Fitting a nanobody to a bacterial DUF4375 domain-containing protein

A surface that mixes acidic groups, amides and hydrocarbon is awkward to bind, because a partner must cover the greasy parts without stranding polar atoms away from water. The site on this bacterial DUF4375 domain-containing protein posed that problem across several strands, an acidic loop and neighbouring helices. The binder was a 125-residue nanobody. All structures and outcomes described here were predicted rather than measured, and real binding may differ.

Target sequence: MQLIEIEPYFWELYEDSENIYLNVCINMSAVSWAKTICLDKQTIQQYQTQGKGFIDDLAKRIESSQFRKDYERFYSFPDASAEQKEGMLLAFNEYRAKQNLSHLT

Starting nanobody: DVQLVESGGGLVQPGGSLRLSCAASGFTFSESAMGWFRQAPGKEREFIGAIWSRTGLTYYADSEQGRFTISRDNSKNTLYLQMNSLRPEDTAVYYCAKLPPGSGLLTTEANYDYWGQGTLVTVSS

Modelled complex:
Amino acid sequence: MQLIEIEPYFWELYEDSENIYLNVCINMSAVSWAKTICLDKQTIQQYQTQGKGFIDDLAKRIESSQFRKDYERFYSFPDASAEQKEGMLLAFNEYRAKQNLSHLT
Amino acid sequence: DVQLVESGGGLVQPGGSLRLSCAASGFTFSESAMGWFRQAPGKEREFIGAIWSRTGLTYYADSEQGRFTISRDNSKNTLYLQMNSLRPEDTAVYYCAKLPPGSGLLTTEANYDYWGQGTLVTVSS
């Protein structure tokens, strides 16, 4: 599992040997959680043509769908497994460790 | 030190095929997306296509129309470009390039941090 793009405090893209995943951070007062999904090929192609702004807009719509509880009306991206989410956490922590080392130099 | 070395260029007839290689060293190859670019005489360098680091998913410029195939062998630290149905307008210097970890946009030339020296492909009768 490898981090491939990040919008700090909002979303991350991850890659493993099979899939590309989007993690959307949802913050609601004292509670936070994430919606973590497996992207399809068409969505990945749109990201390449439209840039980070495409993922920003998608992540905003996904976040809103969590508050409205209507994600399934609009999206069919499957949830990532618990094992895949654990791999993403390790990849994110590795990324942060590298960022801290670069700031020390 | 990061080093990318292209090979496999040469003279080929129209309609022919050619396979380019890019030997990579000095970085963890399996962690970087890789791209192919070309520069024809008197033109700006243009994006051909790229390949993700782990999935092996590819993205191609619209202009390629399915004639080119990008692959990678992470065990050999090598990137490949298979070119088929070659045309005189494919004559160019072909470059491989490395995208740093944490960059996900494959089409943006400015995001690529290291470049090979290039290999010349000439398509002529």

Residues are numbered sequentially along each chain, with no antibody scheme. At the start, the nanobody's CDR2 loop lay around the target's Glu15, its CDR3 ran along the strand at Ile4 and reached the helix at Gln48, and its CDR1 touched Gln2. Each candidate added one mutation to the working design, the best found up to that point, and was compared with it.

Leu106→Val, in CDR3, ranked worse. The leucine had rested against the target's Gln48 and hydrogen-bonded to it through the backbone. With valine, the nanobody could not be placed reliably, so there were no new contacts to compare. A shorter side chain that branches at the beta carbon, next to the backbone, may have fitted this spot poorly.

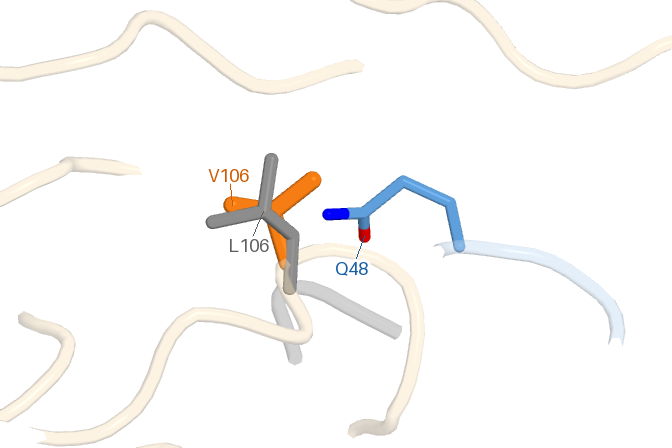
Leu106→Val near target Gln48, with the old side chain in gray, the new one in orange and the target in blue. These views use one predicted model apiece and draw its polar contacts as dashes; the discussion ignores those that don't recur across predictions.

Trp52→Arg, in CDR2, left computed binding about level and was not kept. Arginine preserved tryptophan's contacts with the target's Ile4 and Glu15 but lost Ile20. Elsewhere, CDR3 gained contacts with target Gln2 and Leu3, while hydrogen bonds from the nanobody's Arg54, Ser103 and Gly104 disappeared. Gains and losses may have cancelled.

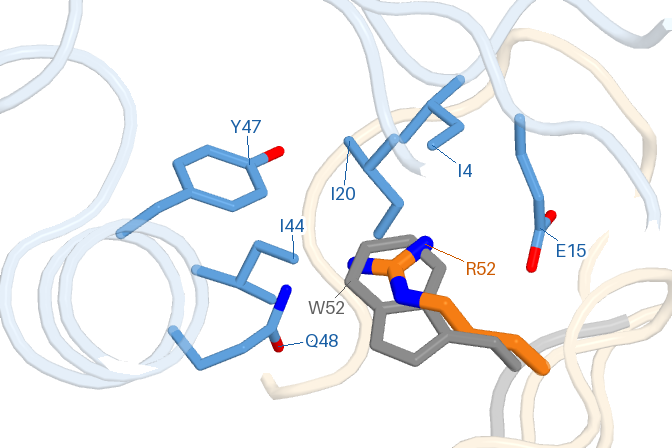
Trp52→Arg among target residues including Ile4, Glu15 and Ile20.

With Gly102→Leu, in CDR3, the modelled interface improved. Glycine, having no side chain, had only grazed the target strand from Leu3 to Glu5. Leucine settled against the target's Leu3 and Tyr95, probably shielding nonpolar surface on both a strand and a helix from water. This candidate became the working design.

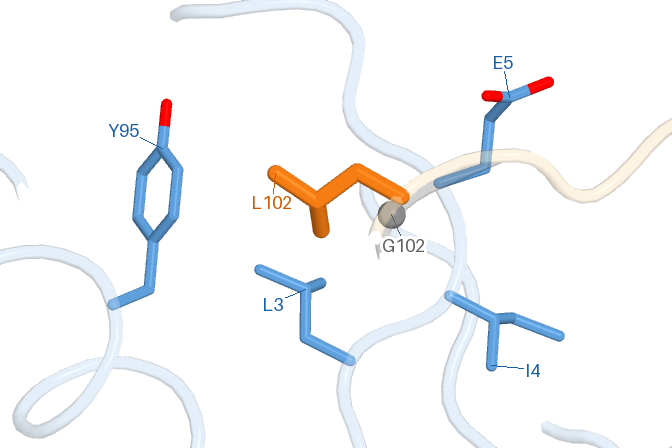
Gly102→Leu beside target Leu3, Ile4, Glu5 and Tyr95.

Leu105→Thr, further along CDR3, sent computed binding down. Leucine had lain against the target's Tyr47 and Gly51, and the threonine variant gave no trustworthy arrangement of the complex. Its hydroxyl may have been unwelcome on that patch, or its beta branch may have strained the loop.

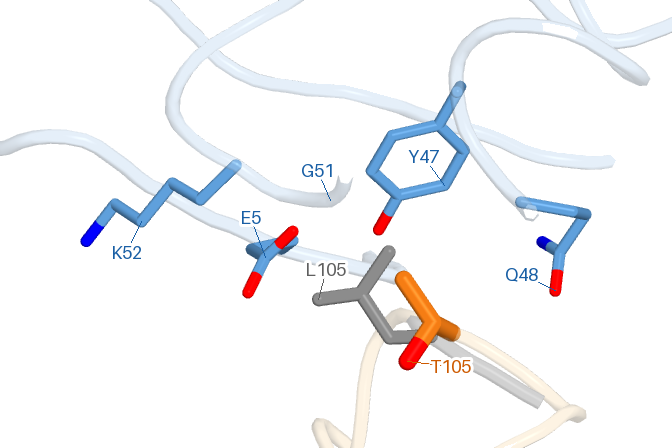
Leu105→Thr with target Tyr47, Gln48 and Gly51 nearby.

Arg54→Pro, in CDR2, ranked far worse. Arginine had hydrogen-bonded to the target's Gln2, leaned on Glu15 and Asp16, and bonded to Glu15 through its backbone. No dependable binding position emerged for the variant. Proline lacks the backbone NH that a carboxylate needs as a donor, and its ring restricts loop shape, so either property could have been responsible.

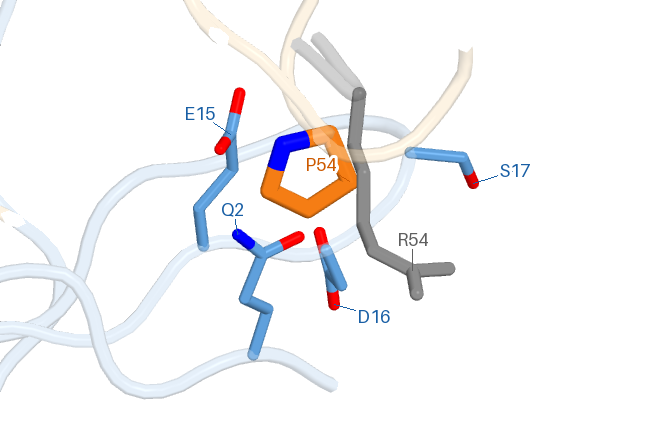
Arg54→Pro laid onto the earlier design's pose, near target Gln2, Glu15, Asp16 and Ser17.

Thr55→Ser, next door in CDR2, raised computed binding and was carried forward. Serine kept the side-chain and backbone hydrogen bonds to the target's Glu15, along with the main-chain pairing with Asp16. Threonine's packing against Glu15, Glu18 and Asn19 was lost, while the nanobody's Leu57 came to rest on target Ile20. Removing one methyl group perhaps let the loop sit more comfortably without giving up its hydroxyl.

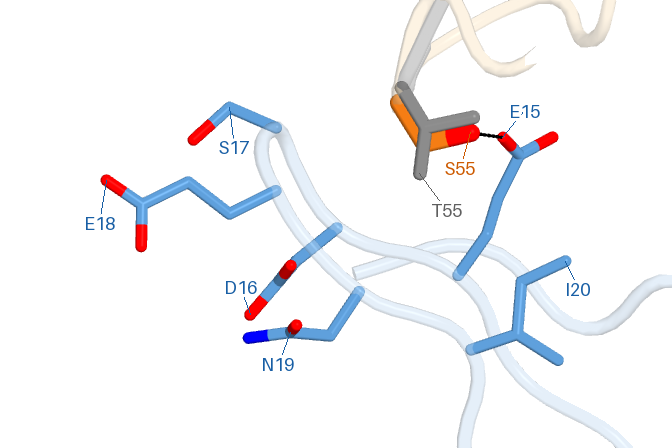
Thr55→Ser alongside the target segment from Glu15 to Ile20.

After Trp52→Tyr, in CDR2, the modelled interface improved. In the working design, tryptophan had touched the target's Glu15, Ile20 and Gln48. Tyrosine covered Ile4, Glu15 and Ile20 and hydrogen-bonded to Gln48, and the backbone of the nanobody's Leu105 gained a bond to target Tyr47. A ring tipped with a hydroxyl seemed well matched to a place where isoleucines adjoined an amide. Tyr52 joined Leu102 and Ser55 in the working design.

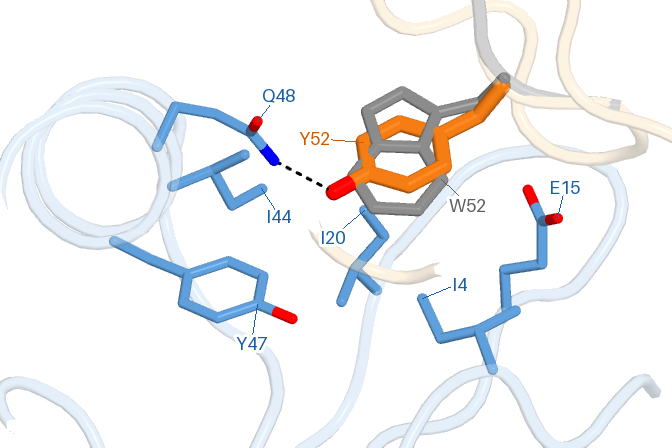
Trp52→Tyr amid target Ile4, Glu15, Ile20 and Gln48.

Ser53→Gly, also in CDR2, made little difference to the ranking, and serine stayed. It had formed hydrogen bonds to the target's Gln2 and Glu15, whereas glycine scarcely reached Glu15. The nanobody's Glu31 picked up some contact with target Gln2. The lost bonds may have been worth little, as often happens when water can take their place.

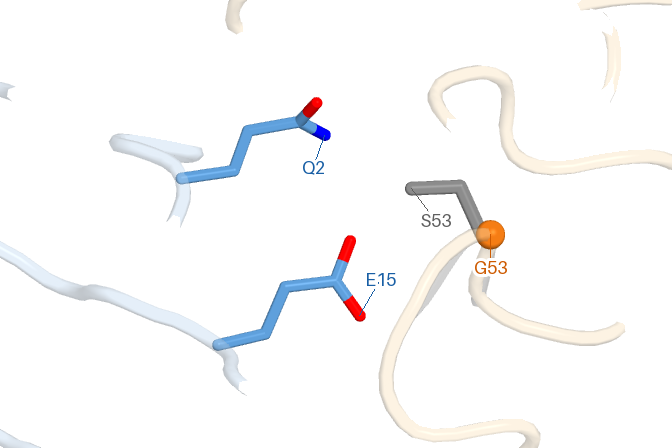
Ser53→Gly next to target Gln2 and Glu15.

For Arg54→Leu, in CDR2, computed binding held steady, and the mutation was not adopted. Leucine gave up the hydrogen bond to the target's Gln2 but still lay against Gln2, Glu15 and Asp16 and kept the backbone bond to Glu15. Nearby, the nanobody's Glu31 gained packing with Gln2 and its Tyr52 lost contact with Glu15. Set beside the proline result, this suggested that the backbone mattered more here than the positive charge, even next to two acids.

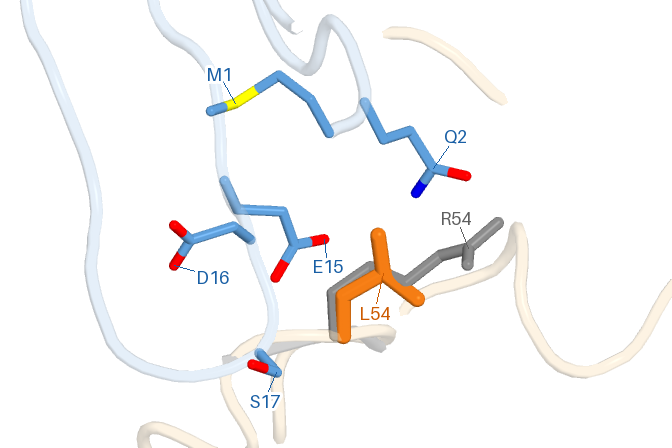
Arg54→Leu facing target Gln2, Glu15 and Asp16.

Leu105→Phe, in CDR3, ranked about the same, leaving the working design unchanged. The ring extended beyond the target's Tyr47 and Gly51 to Gln48 and Lys52, but the backbone bond to Tyr47 was lost. The nanobody's Thr58 gained a backbone bond to target Gln45, and its Tyr52 exchanged contact with Glu15 for Ile44. Touching more of the target brought no evident benefit.

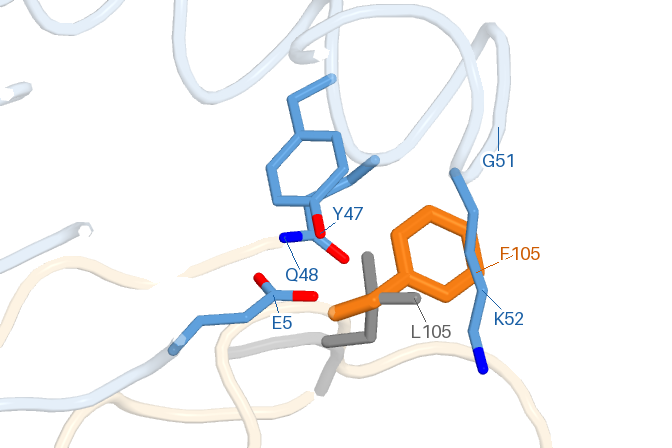
Leu105→Phe beside target Tyr47, Gln48, Gly51 and Lys52.

With Ser55→Phe, in CDR2, the modelled interface deteriorated sharply. Serine had been hydrogen-bonded to the target's Glu15 and Asp16, and the variant could not be positioned with any certainty. Phenylalanine offered the carboxylate no hydroxyl, and its ring was probably too bulky for so close an approach to the acidic loop.

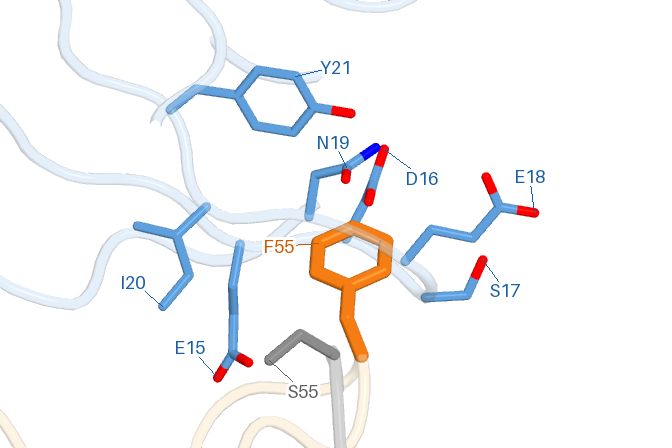
Ser55→Phe superimposed on the earlier design's pose, with target residues Glu15 through Tyr21.

Leu105→Ala, in CDR3, produced no real change in computed binding and was set aside. Alanine retained the packing and backbone bond with the target's Tyr47 and touched Gln48 instead of Gly51. The nanobody's Thr107 also met Gln48, while its Gly104 lost a bond to that residue. Since both alanine and phenylalanine were tolerated, threonine's trouble more likely came from polarity or branching than size, although it was tested in an earlier design.

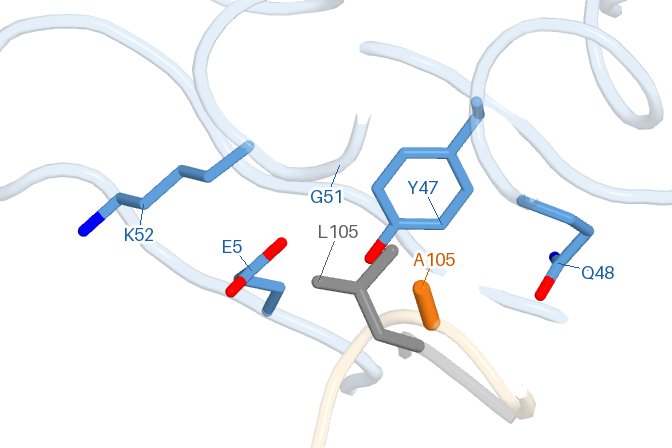
Leu105→Ala near target Tyr47, Gln48 and Gly51.

Tyr52→Arg, in CDR2, ranked far worse. Arginine formed a salt bridge with the target's Glu15 but surrendered tyrosine's contacts with Ile4 and Ile20 and its hydrogen bond to Gln48. The charge pair apparently could not repay those losses. Arginine had earlier matched tryptophan, but it had kept contact with Ile4 then, and it now faced a better residue in an altered design.

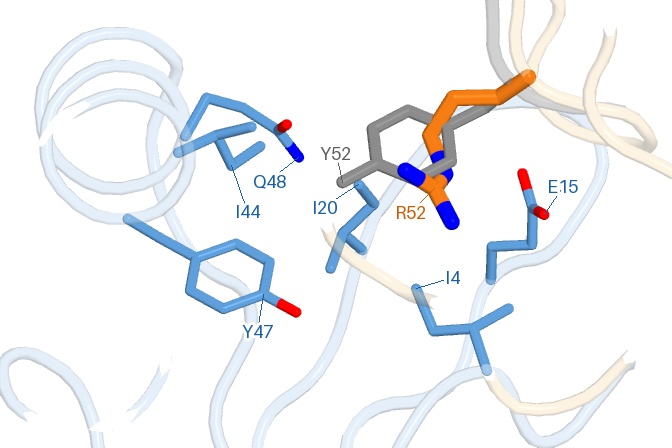
Tyr52→Arg surrounded by target Ile4, Glu15, Ile20 and Gln48.

On Ser53→His, in CDR2, computed binding went down steeply. Histidine leaned on the target's Gln2 and Ile4 and made none of serine's hydrogen bonds, while the nanobody's neighbouring Arg54 lost its packing against Glu15 and Asp16. Glycine had shed the same hydrogen bonds harmlessly, so the likelier cause was added bulk displacing the loop.

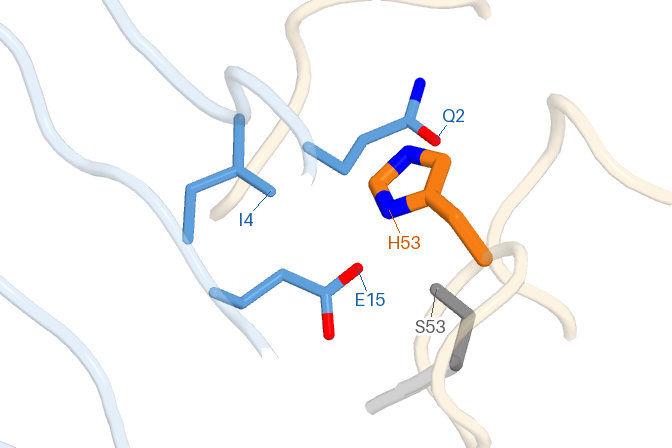
Ser53→His with target Gln2, Ile4 and Glu15.

Leu102→Gly restored the original CDR3 residue, and the modelled interface deteriorated greatly. Leucine's packing against the target's Leu3, Ile4 and Tyr95 gave way to a faint brush with the strand. Hydrogen bonds from nanobody Ser53 to target Gln2 and from nanobody Leu105 to target Tyr47 also vanished. A new salt bridge between the nanobody's Glu31 and the target's Lys98 did not compensate. The reversal supported the idea that Leu102 served as a hydrophobic anchor.

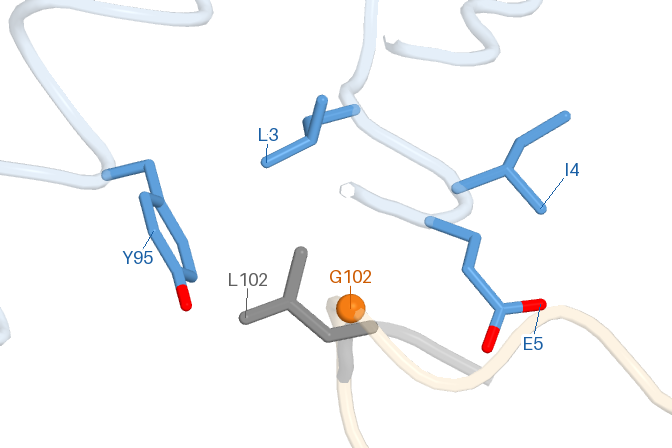
Leu102→Gly opposite target Leu3, Ile4, Glu5 and Tyr95.

Glu31→Ser, in CDR1, ranked level with the working design and was not retained. The backbone hydrogen bond to the target's Gln2 persisted, and serine added a side-chain bond to the same residue. Trading a negative charge for that bond seemed to count for little at this lightly engaged position.

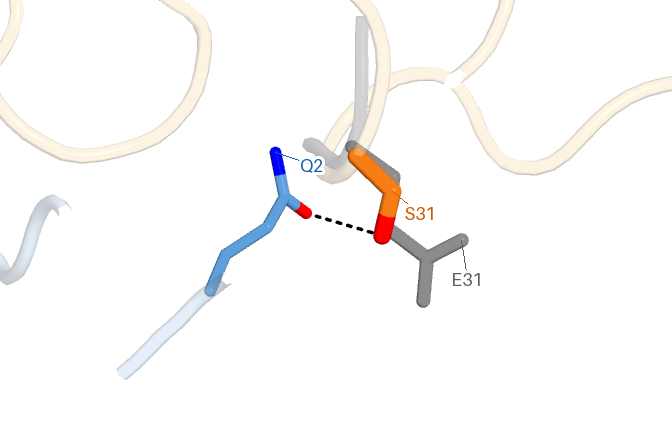
Glu31→Ser beside target Gln2.

Ser55→His, in CDR2, lowered computed binding. Histidine touched the target's Met1, Glu15, Asp16 and Ser17 and bonded to the backbone of Met1. However, serine's hydrogen bonds to Glu15 and Asp16 were gone, as was the packing of the nanobody's Arg54 against those acids. As with phenylalanine, a ring appeared incompatible with the close fit that a small residue allowed.

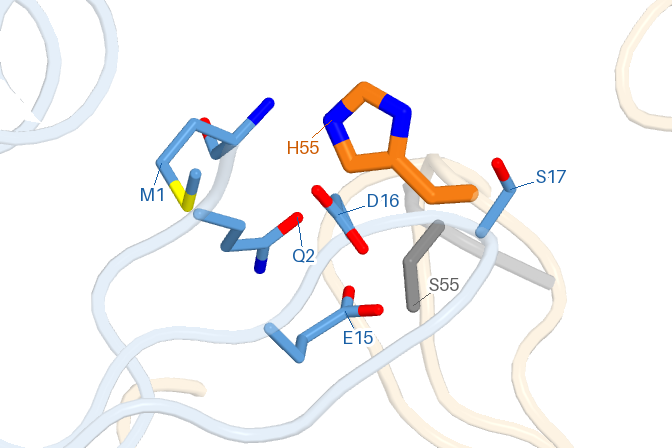
Ser55→His with the old binder laid onto the new pose, near target Met1, Glu15, Asp16 and Ser17.

Leu106→Thr, in CDR3, ranked worse. Threonine kept both the packing and the backbone bond with the target's Gln48 and even added a side-chain hydrogen bond, so the contacts did not explain the decline. Like valine, it is shorter than leucine and beta-branched, which pointed tentatively to shape.

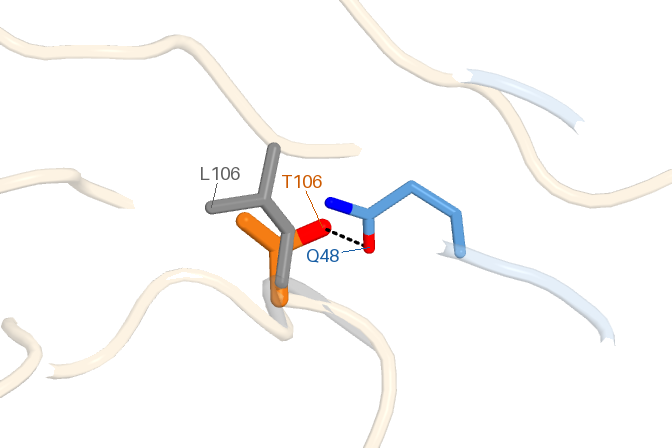
Leu106→Thr next to target Gln48.

The best design overall carried Trp52→Tyr/Thr55→Ser/Gly102→Leu. It ranked far better than the starting nanobody, and its interface was predicted with moderate confidence.

Final nanobody: DVQLVESGGGLVQPGGSLRLSCAASGFTFSESAMGWFRQAPGKEREFIGAIYSRSGLTYYADSEQGRFTISRDNSKNTLYLQMNSLRPEDTAVYYCAKLPPLSGLLTTEANYDYWGQGTLVTVSS

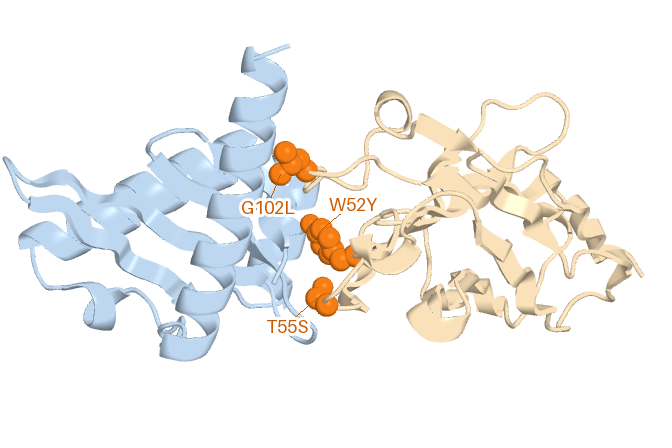
The whole final complex, with the target in pale blue, the nanobody in pale orange and the changed side chains Tyr52, Ser55 and Leu102 as orange spheres.

Against this target, the predictions favored an interface carried by CDR2 and CDR3. In CDR3, they favored a hydrophobic leucine at 102 to cover the target's Leu3, Ile4 and Tyr95, beside the backbone pairing of nanobody Ser103 and Gly104 with Ile4. Leucine was also preferred at 106, against target Gln48, while 105 accepted nonpolar side chains both small and large. In CDR2, they favored tyrosine at 52, covering the target's isoleucines and bonding to Gln48, a small residue at 53, an available backbone NH at 54, and serine at 55 to bond with target Glu15 and Asp16.

The changes to avoid in the binder, by the same predictions, were rings at 53 or 55, proline at 54, glycine at 102, threonine at 105, valine or threonine at 106, and arginine in place of Tyr52. Despite the site's acidity, added positive charge brought no modelled gain. The preferred design covered the nonpolar patches and met the acids with small side chains and backbone hydrogen bonds.